Antibody Fv design against a Bacteroidota amino acid aminotransferase

The target was an amino acid aminotransferase from Bacteroidota, with this sequence: MKKLFILLCMTVSSFVASAQSANTFGKEINDKKAIEASALPAKMGDKTEMEAKVSGTVESVCQVKGCWMKVKLDNGETMRVMFKDYGFFVPKDIAGKTVVFEGEAQKKMVPVEHLQHYAKDAGQSKEEIAKITEPKQELTFIADGVLVK

The starting antibody Fv was: VH: QVQLQESGPGLVKPSETLSLTCTVSGYSISYVSVWGWIRQPPGKGLEWIGSIDNNGMAAYNPSLKTRVTISVDTSKNQFSLKLSSVTAADTAVYYCARLDQPFLYDSGSYTGPEDIWGQGTMVTVSS VL: QSALTQPPSASGSPGQSVTISCTGTSSDVDDMNYVSWYQQHPGKAPKLMIYEASKRASGVPDRFSGSKSGNTASLTVSGLQAEDEADYYCSSLGSNIIWVFGGGTKLTVL

Predicted starting complex, target first:
Amino acid sequence: MKKLFILLCMTVSSFVASAQSANTFGKEINDKKAIEASALPAKMGDKTEMEAKVSGTVESVCQVKGCWMKVKLDNGETMRVMFKDYGFFVPKDIAGKTVVFEGEAQKKMVPVEHLQHYAKDAGQSKEEIAKITEPKQELTFIADGVLVK
Amino acid sequence: QVQLQESGPGLVKPSETLSLTCTVSGYSISYVSVWGWIRQPPGKGLEWIGSIDNNGMAAYNPSLKTRVTISVDTSKNQFSLKLSSVTAADTAVYYCARLDQPFLYDSGSYTGPEDIWGQGTMVTVSS
Amino acid sequence: QSALTQPPSASGSPGQSVTISCTGTSSDVDDMNYVSWYQQHPGKAPKLMIYEASKRASGVPDRFSGSKSGNTASLTVSGLQAEDEADYYCSSLGSNIIWVFGGGTKLTVL
Repeated sequence: MKKLFILLCMTVSSFVASAQSANTFGKEINDKKAIEASALPAKMGDKTEMEAKVSGTVESVCQVKGCWMKVKLDNGETMRVMFKDYGFFVPKDIAGKTVVFEGEAQKKMVPVEHLQHYAKDAGQSKEEIAKITEPKQELTFIADGVLVK
Repeated sequence: QVQLQESGPGLVKPSETLSLTCTVSGYSISYVSVWGWIRQPPGKGLEWIGSIDNNGMAAYNPSLKTRVTISVDTSKNQFSLKLSSVTAADTAVYYCARLDQPFLYDSGSYTGPEDIWGQGTMVTVSS
Repeated sequence: QSALTQPPSASGSPGQSVTISCTGTSSDVDDMNYVSWYQQHPGKAPKLMIYEASKRASGVPDRFSGSKSGNTASLTVSGLQAEDEADYYCSSLGSNIIWVFGGGTKLTVL
């Protein structure tokens, strides 16, 4: 258990006891009023940018330097979370953990040409690449801070 | 075939700003990539100056950071280097390059680098 | 004064093997998983030979191989040929997406 019931002697209901920030990266944040990652698309509606505090489960982490993480959404979808100005990173071994992160959610349209280029880099055939005819909306997040639970 | 070509003045006076452009052909500068500037003083080793990725995030050599700006012009398929307040120590061959960027890809989707360099351009800082 | 330390020179006779070391001297560059090796002939741009410590770049002969142990990466050139005479640089991706190059090693084929 990260925090004990002994915390009645402290001001923290559970998380100022982690006040050493060993599991906080970038800007110091707490887990209060975080929305679920799966709810983020609906909360954004038609907005292309929105500040948010989000909670979700990590699916995978960049194994090079921990410079991005993938957070689960609905239906097997994920959101790529990057860290502002590459100023901080997360541990590489946090897949499966719950995280809270705060920053800016972004929706952007990825053009057909970019999607085809990524498919080519992934070794897809010319026939498969030619089937990519529609742009794709991508949800991403630039985090100012991350709390790993 | 992707090609990179440096251009800019070969002679810059001390205290002025060194300004170079890298023109990219055969590849969109907006695709997933890291675009870097590397220099090499005569008879010496390689020094990374800085880079910029397709997300617009730049990183700079800490020893140069206060004097360096790297920017992208997507309409011309170019990226550029400005190095201010130059001295004779900035005399070097300047290379632009597309650098290895495994950190931009998901695990398992990276098929290896197409690490491509320009031919280099000599810049001399002299009165 | 790079945080990646290479010997300034190395040499071998044709047909022999030479190993060039690259040692990370700080926590920023002691992760050898993402070391690259570059070959540079005089007057030419560097050419990528090895990436991710041990993977050969496209078109690089298999007599070029890379390895790592602890905070040291190594480039081995076997079956030395005259055209292997060049400068060799290691590089690593540092802790803040900072690229670091080693000081370089001049390889002479005797």

The site comprised a helical stretch from E113 to A122, strand residues including K70, R80, M82, K108, E138, T140 and I142, and loops bearing V64, K65, C67, W68, Y86 and F89. Target residues have no prefix, while H: and L: mark the antibody's heavy and light chains, each numbered sequentially. All structures and outcomes here were computed rather than measured, and real binding may differ.

Initially, CDR-H1 lay against the helix, CDR-H2 met M82, Y86 and I142, and CDR-H3 reached V64, W68, K70 and R80. The light chain touched the target's loops.

Trial 1. H:N55→Y with H:T111→R improved predicted binding over the starting design, and the pair became the baseline. In CDR-H2, asparagine had only grazed M82 and K108, whereas the broader tyrosine lay across R80, M82 and T140. In CDR-H3, arginine rested against D121 and A122, replacing threonine's hydrogen bond to the D121 backbone. The added packing may have outweighed the loss of H:D106's salt bridge to R80, though neither change was tested alone.

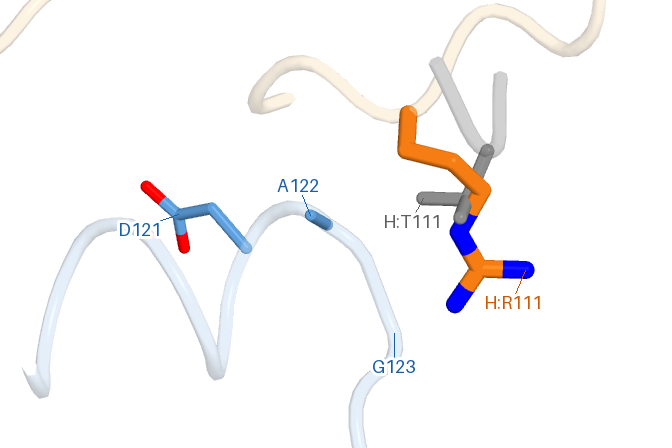
H:T111→R beside D121 and A122, with the old side chain gray, the new one orange and target residues blue. Here and below, any dashes link polar atoms that lie close in one sampled model; only those that persist from model to model count as bonds in the text.

Trial 2. H:L104→K was strongly disfavored by the calculation. This CDR-H3 position lost its backbone hydrogen bond to R80, the pose shifted, and H:Y55 also came away from R80. Leucine may have helped position the loop, and a positive charge near arginine could have added a penalty.

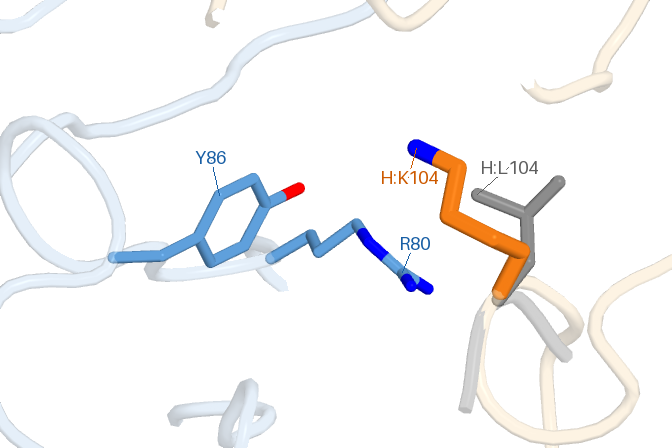
H:L104→K near R80 and Y86.

Trial 3. With H:M57→T and L:L93→M, predicted binding was greatly reduced. The CDR-H2 methionine had spanned M82, K84, Y86 and I142, but the shorter threonine reached only Y86. The new methionine in CDR-L3 made fuller contact with K65. Lost hydrophobic packing at H:57 was a plausible cause, although the changes were not separated.

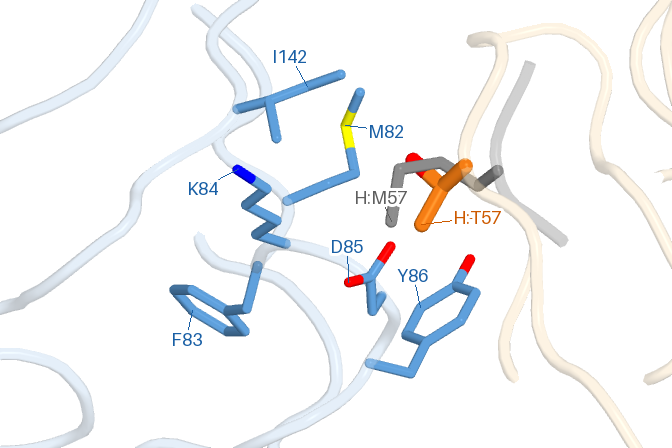
H:M57→T among M82, K84, Y86 and I142.

Trial 4. The design carrying H:V32→T and H:D106→G was predicted to bind more weakly than the baseline. Threonine preserved valine's contact with Y118 from CDR-H1. Glycine in CDR-H3 gave up the salt bridge to K70 and most of the contact with W68, making the missing aspartate the likelier explanation.

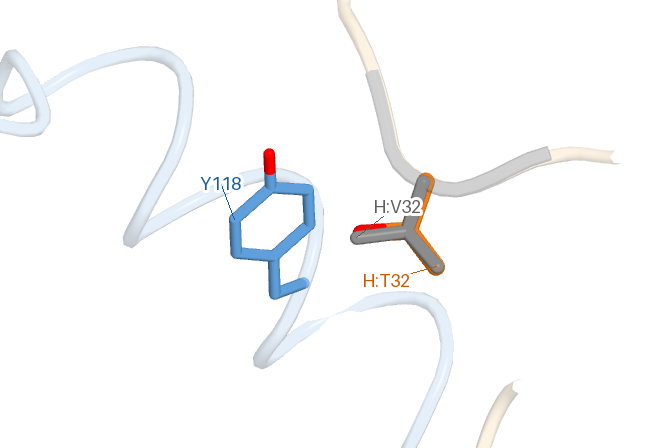
H:V32→T next to Y118.

Trial 5. H:Y55→L reduced predicted binding. Leucine kept M82 but lost R80 and T140, and the return of the salt bridge between H:D106 and R80 did not compensate. Hydrophobicity alone seemed insufficient here, where a broad ring could cover several strand residues.

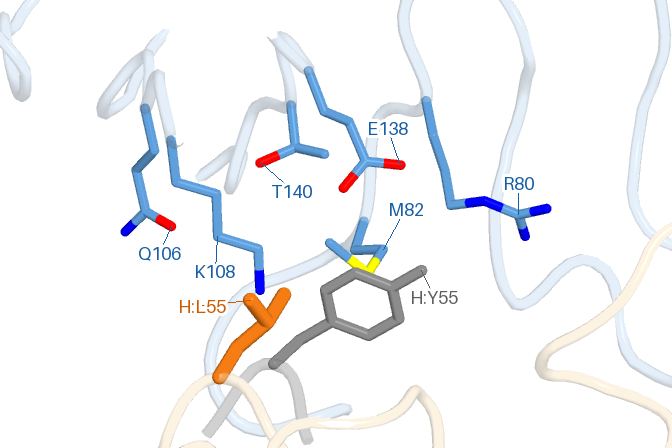
H:Y55→L facing R80, M82 and T140.

Trial 6. The calculation disfavored H:L104→A combined with L:I97→Y. Alanine, like lysine earlier, lost the backbone hydrogen bond to R80, suggesting that leucine's shape supported that bond. In CDR-L3, tyrosine retained C67, Y86 and F89 and added a hydrogen bond to the C67 backbone, but lost K65. Either change could have contributed.

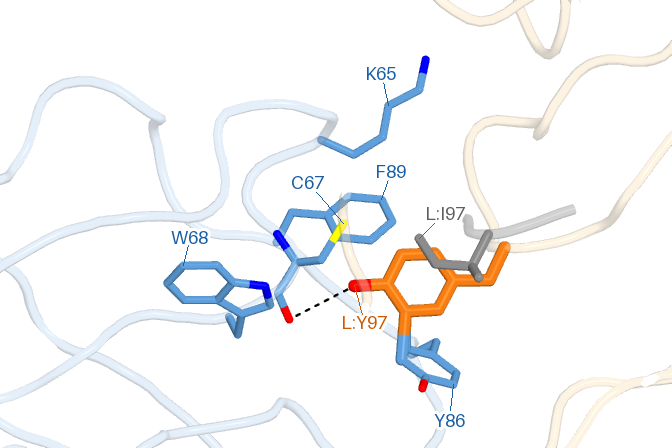
L:I97→Y with K65, C67, Y86 and F89.

Trial 7. Predicted binding was sharply reduced by H:Y31→T together with H:L104→D. In the baseline, the CDR-H1 tyrosine lay against H114, H117 and Y118, and the leucine's backbone bonded to R80. The variant could not be placed reliably on the target, so there were no new contacts to explain the result.

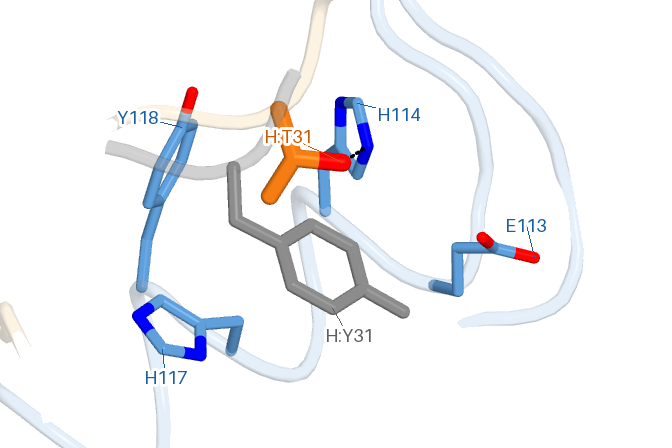
H:Y31→T alongside H114, H117 and Y118.

Trial 8. H:S30→E with H:V32→N was favored by the calculation, and both CDR-H1 changes entered the baseline. Serine had merely brushed the helix, while glutamate settled against H114 and its backbone formed a hydrogen bond to Y118. Asparagine maintained valine's contact with Y118, and elsewhere H:M57 lost K84. A closer fit to the helix may explain the gain, which could not be assigned to either change alone.

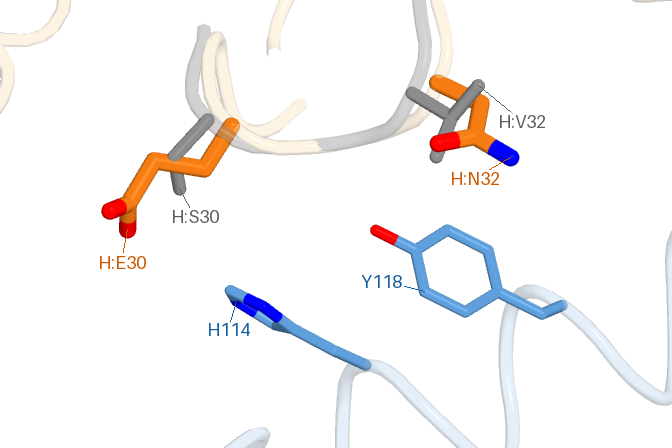
H:S30→E and H:V32→N beside H114 and Y118.

Trial 9. After H:N54→D and H:Y55→Q, the Fv was predicted to bind far more weakly. Asparagine in CDR-H2 had lightly touched K108, but aspartate found no stable partner despite its complementary charge. Glutamine kept only M82 of the tyrosine's contacts, and L:I97 lost K65. Reduced coverage of the strands probably contributed, as with leucine.

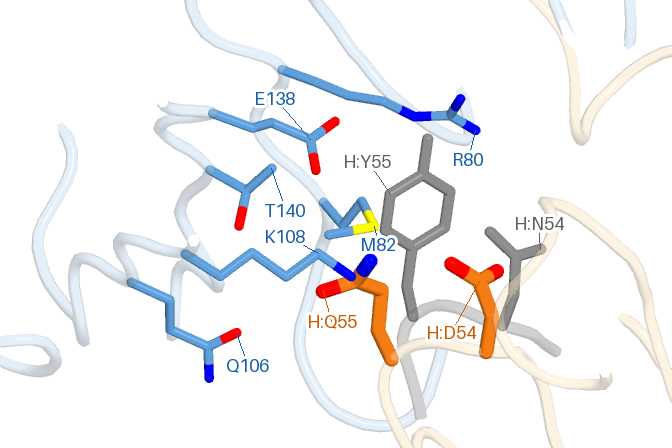
H:N54→D and H:Y55→Q near R80, M82, K108 and T140.

Trial 10. The combination of H:Y31→G and L:I97→T was heavily disfavored by the calculation. Glycine made a backbone hydrogen bond to H114 but had no side chain to lay along the helix, and H:E30 lost its bond to Y118. Threonine held Y86 and F89 while losing K65 and C67. Smaller side chains thus thinned the packing in separate patches, and either loss may have mattered.

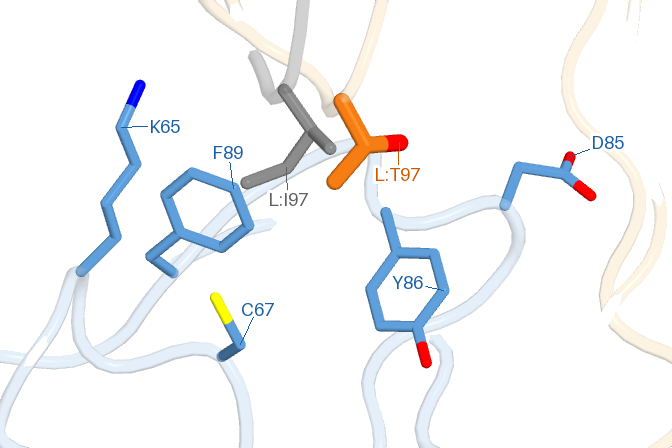
L:I97→T among K65, C67, Y86 and F89.

Trial 11. H:Y55→N with H:S109→G greatly reduced predicted binding. The restored asparagine contacted M82 without covering R80 or T140, and H:N32 slipped away from Y118. Neither residue at H:109 in CDR-H3 touched the target consistently. This pointed toward the missing tyrosine, although glycine could also have loosened its loop.

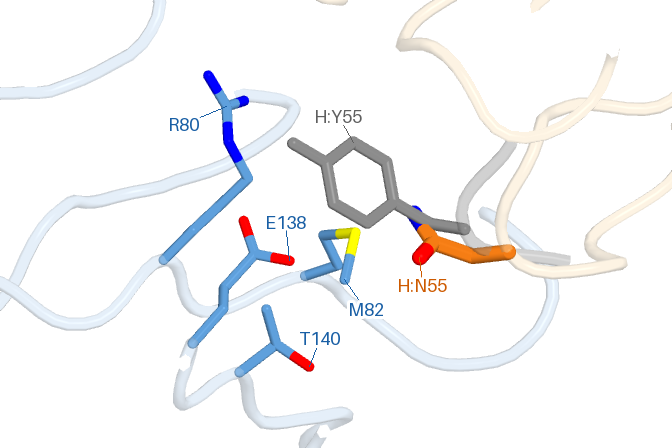
H:Y55→N opposite R80, M82 and T140.

Trial 12. With H:Y31→L and H:Y55→M, the design was predicted to bind more weakly. Leucine still met H114, H117 and Y118, though H:E30's backbone bond to Y118 disappeared. Methionine reached only M82, again suggesting that a flexible chain was a poor substitute for the ring at H:55. The cost of each change remained unresolved.

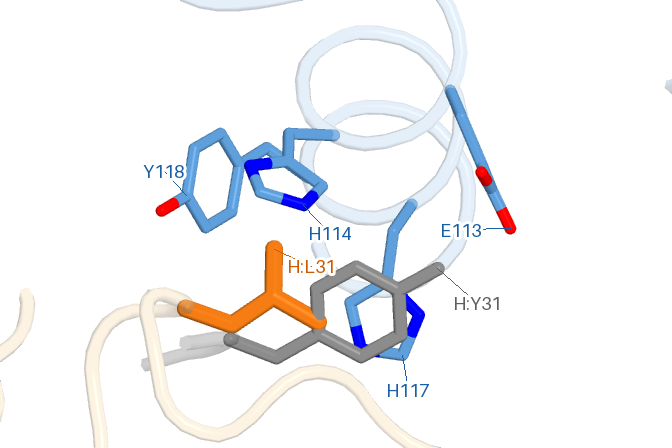
H:Y31→L beside H114, H117 and Y118.

Trial 13. The calculation strongly disfavored H:Y55→P paired with L:G94→N. Proline retained only M82, while asparagine in CDR-L3 skimmed K65 much as glycine had. Elsewhere, H:M57 lost I142, L:L93 lost K65 and H:E30 lost its bond to Y118. Proline's constrained backbone may have compounded the removal of the aromatic ring.

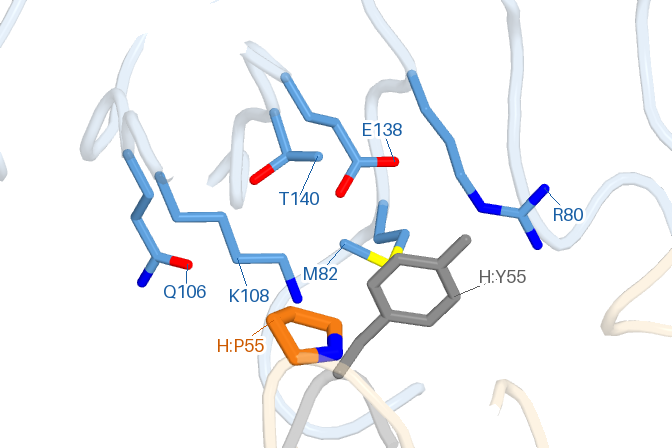
H:Y55→P near R80, M82 and T140.

Trial 14. H:N54→R improved predicted binding and joined the baseline. Where asparagine had only grazed K108, the longer arginine formed a salt bridge with E138, lay against Y118 and hydrogen-bonded to it. H:E30 gained a salt bridge to K108, H:Y31 a hydrogen bond to E113, and H:Y105 contact with D121. These gains apparently outweighed the arginine's proximity to the positive K108 and the loss of H:D53's hydrogen bond to Y86.

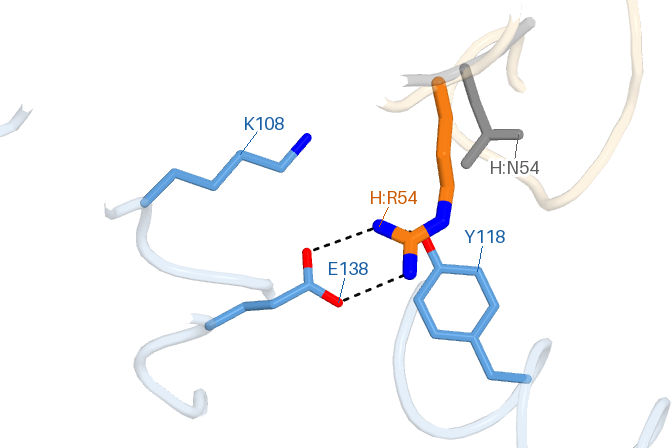
H:N54→R with K108, Y118 and E138.

The best design came from trial 14 and was predicted to bind far more tightly than the start, with a confidently modelled interface. It carried H:S30→E, H:V32→N, H:N54→R, H:N55→Y and H:T111→R.

Its sequence was: VH: QVQLQESGPGLVKPSETLSLTCTVSGYSIEYNSVWGWIRQPPGKGLEWIGSIDRYGMAAYNPSLKTRVTISVDTSKNQFSLKLSSVTAADTAVYYCARLDQPFLYDSGSYRGPEDIWGQGTMVTVSS VL: QSALTQPPSASGSPGQSVTISCTGTSSDVDDMNYVSWYQQHPGKAPKLMIYEASKRASGVPDRFSGSKSGNTASLTVSGLQAEDEADYYCSSLGSNIIWVFGGGTKLTVL

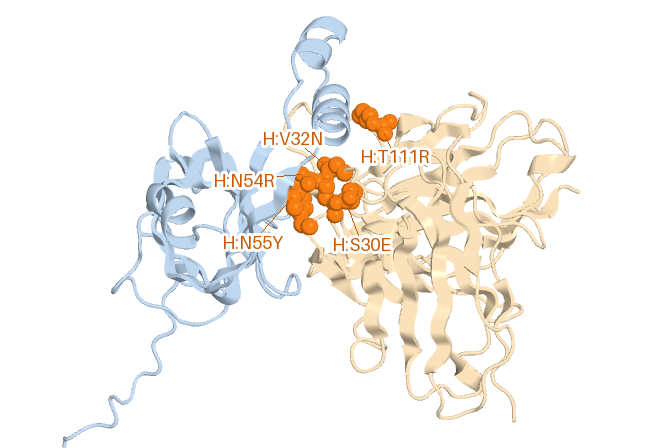
The whole final complex, with the target pale blue, the Fv pale orange and side chains differing from the start as orange spheres.

Overall, the predictions favored broad side chains across the strands and helix, with charged residues that could reach a partner. The clearest preferences, each supported by a single change, were tyrosine at H:55 over R80, M82 and T140, arginine at H:54 between Y118 and E138, and leucine at H:104 with its backbone bonded to R80.

Paired changes gave less direct support for H:E30 and an aromatic H:Y31 on the helix, a long hydrophobic H:M57 over M82, Y86 and I142, an acidic H:D106 near K70, and an aliphatic L:I97 against the target's loops. The individual value of H:N32 and H:R111 remained uncertain. The calculations argued against replacing H:Y55 with a nonaromatic residue, putting a charge at H:104, or shortening side chains that spanned several target residues.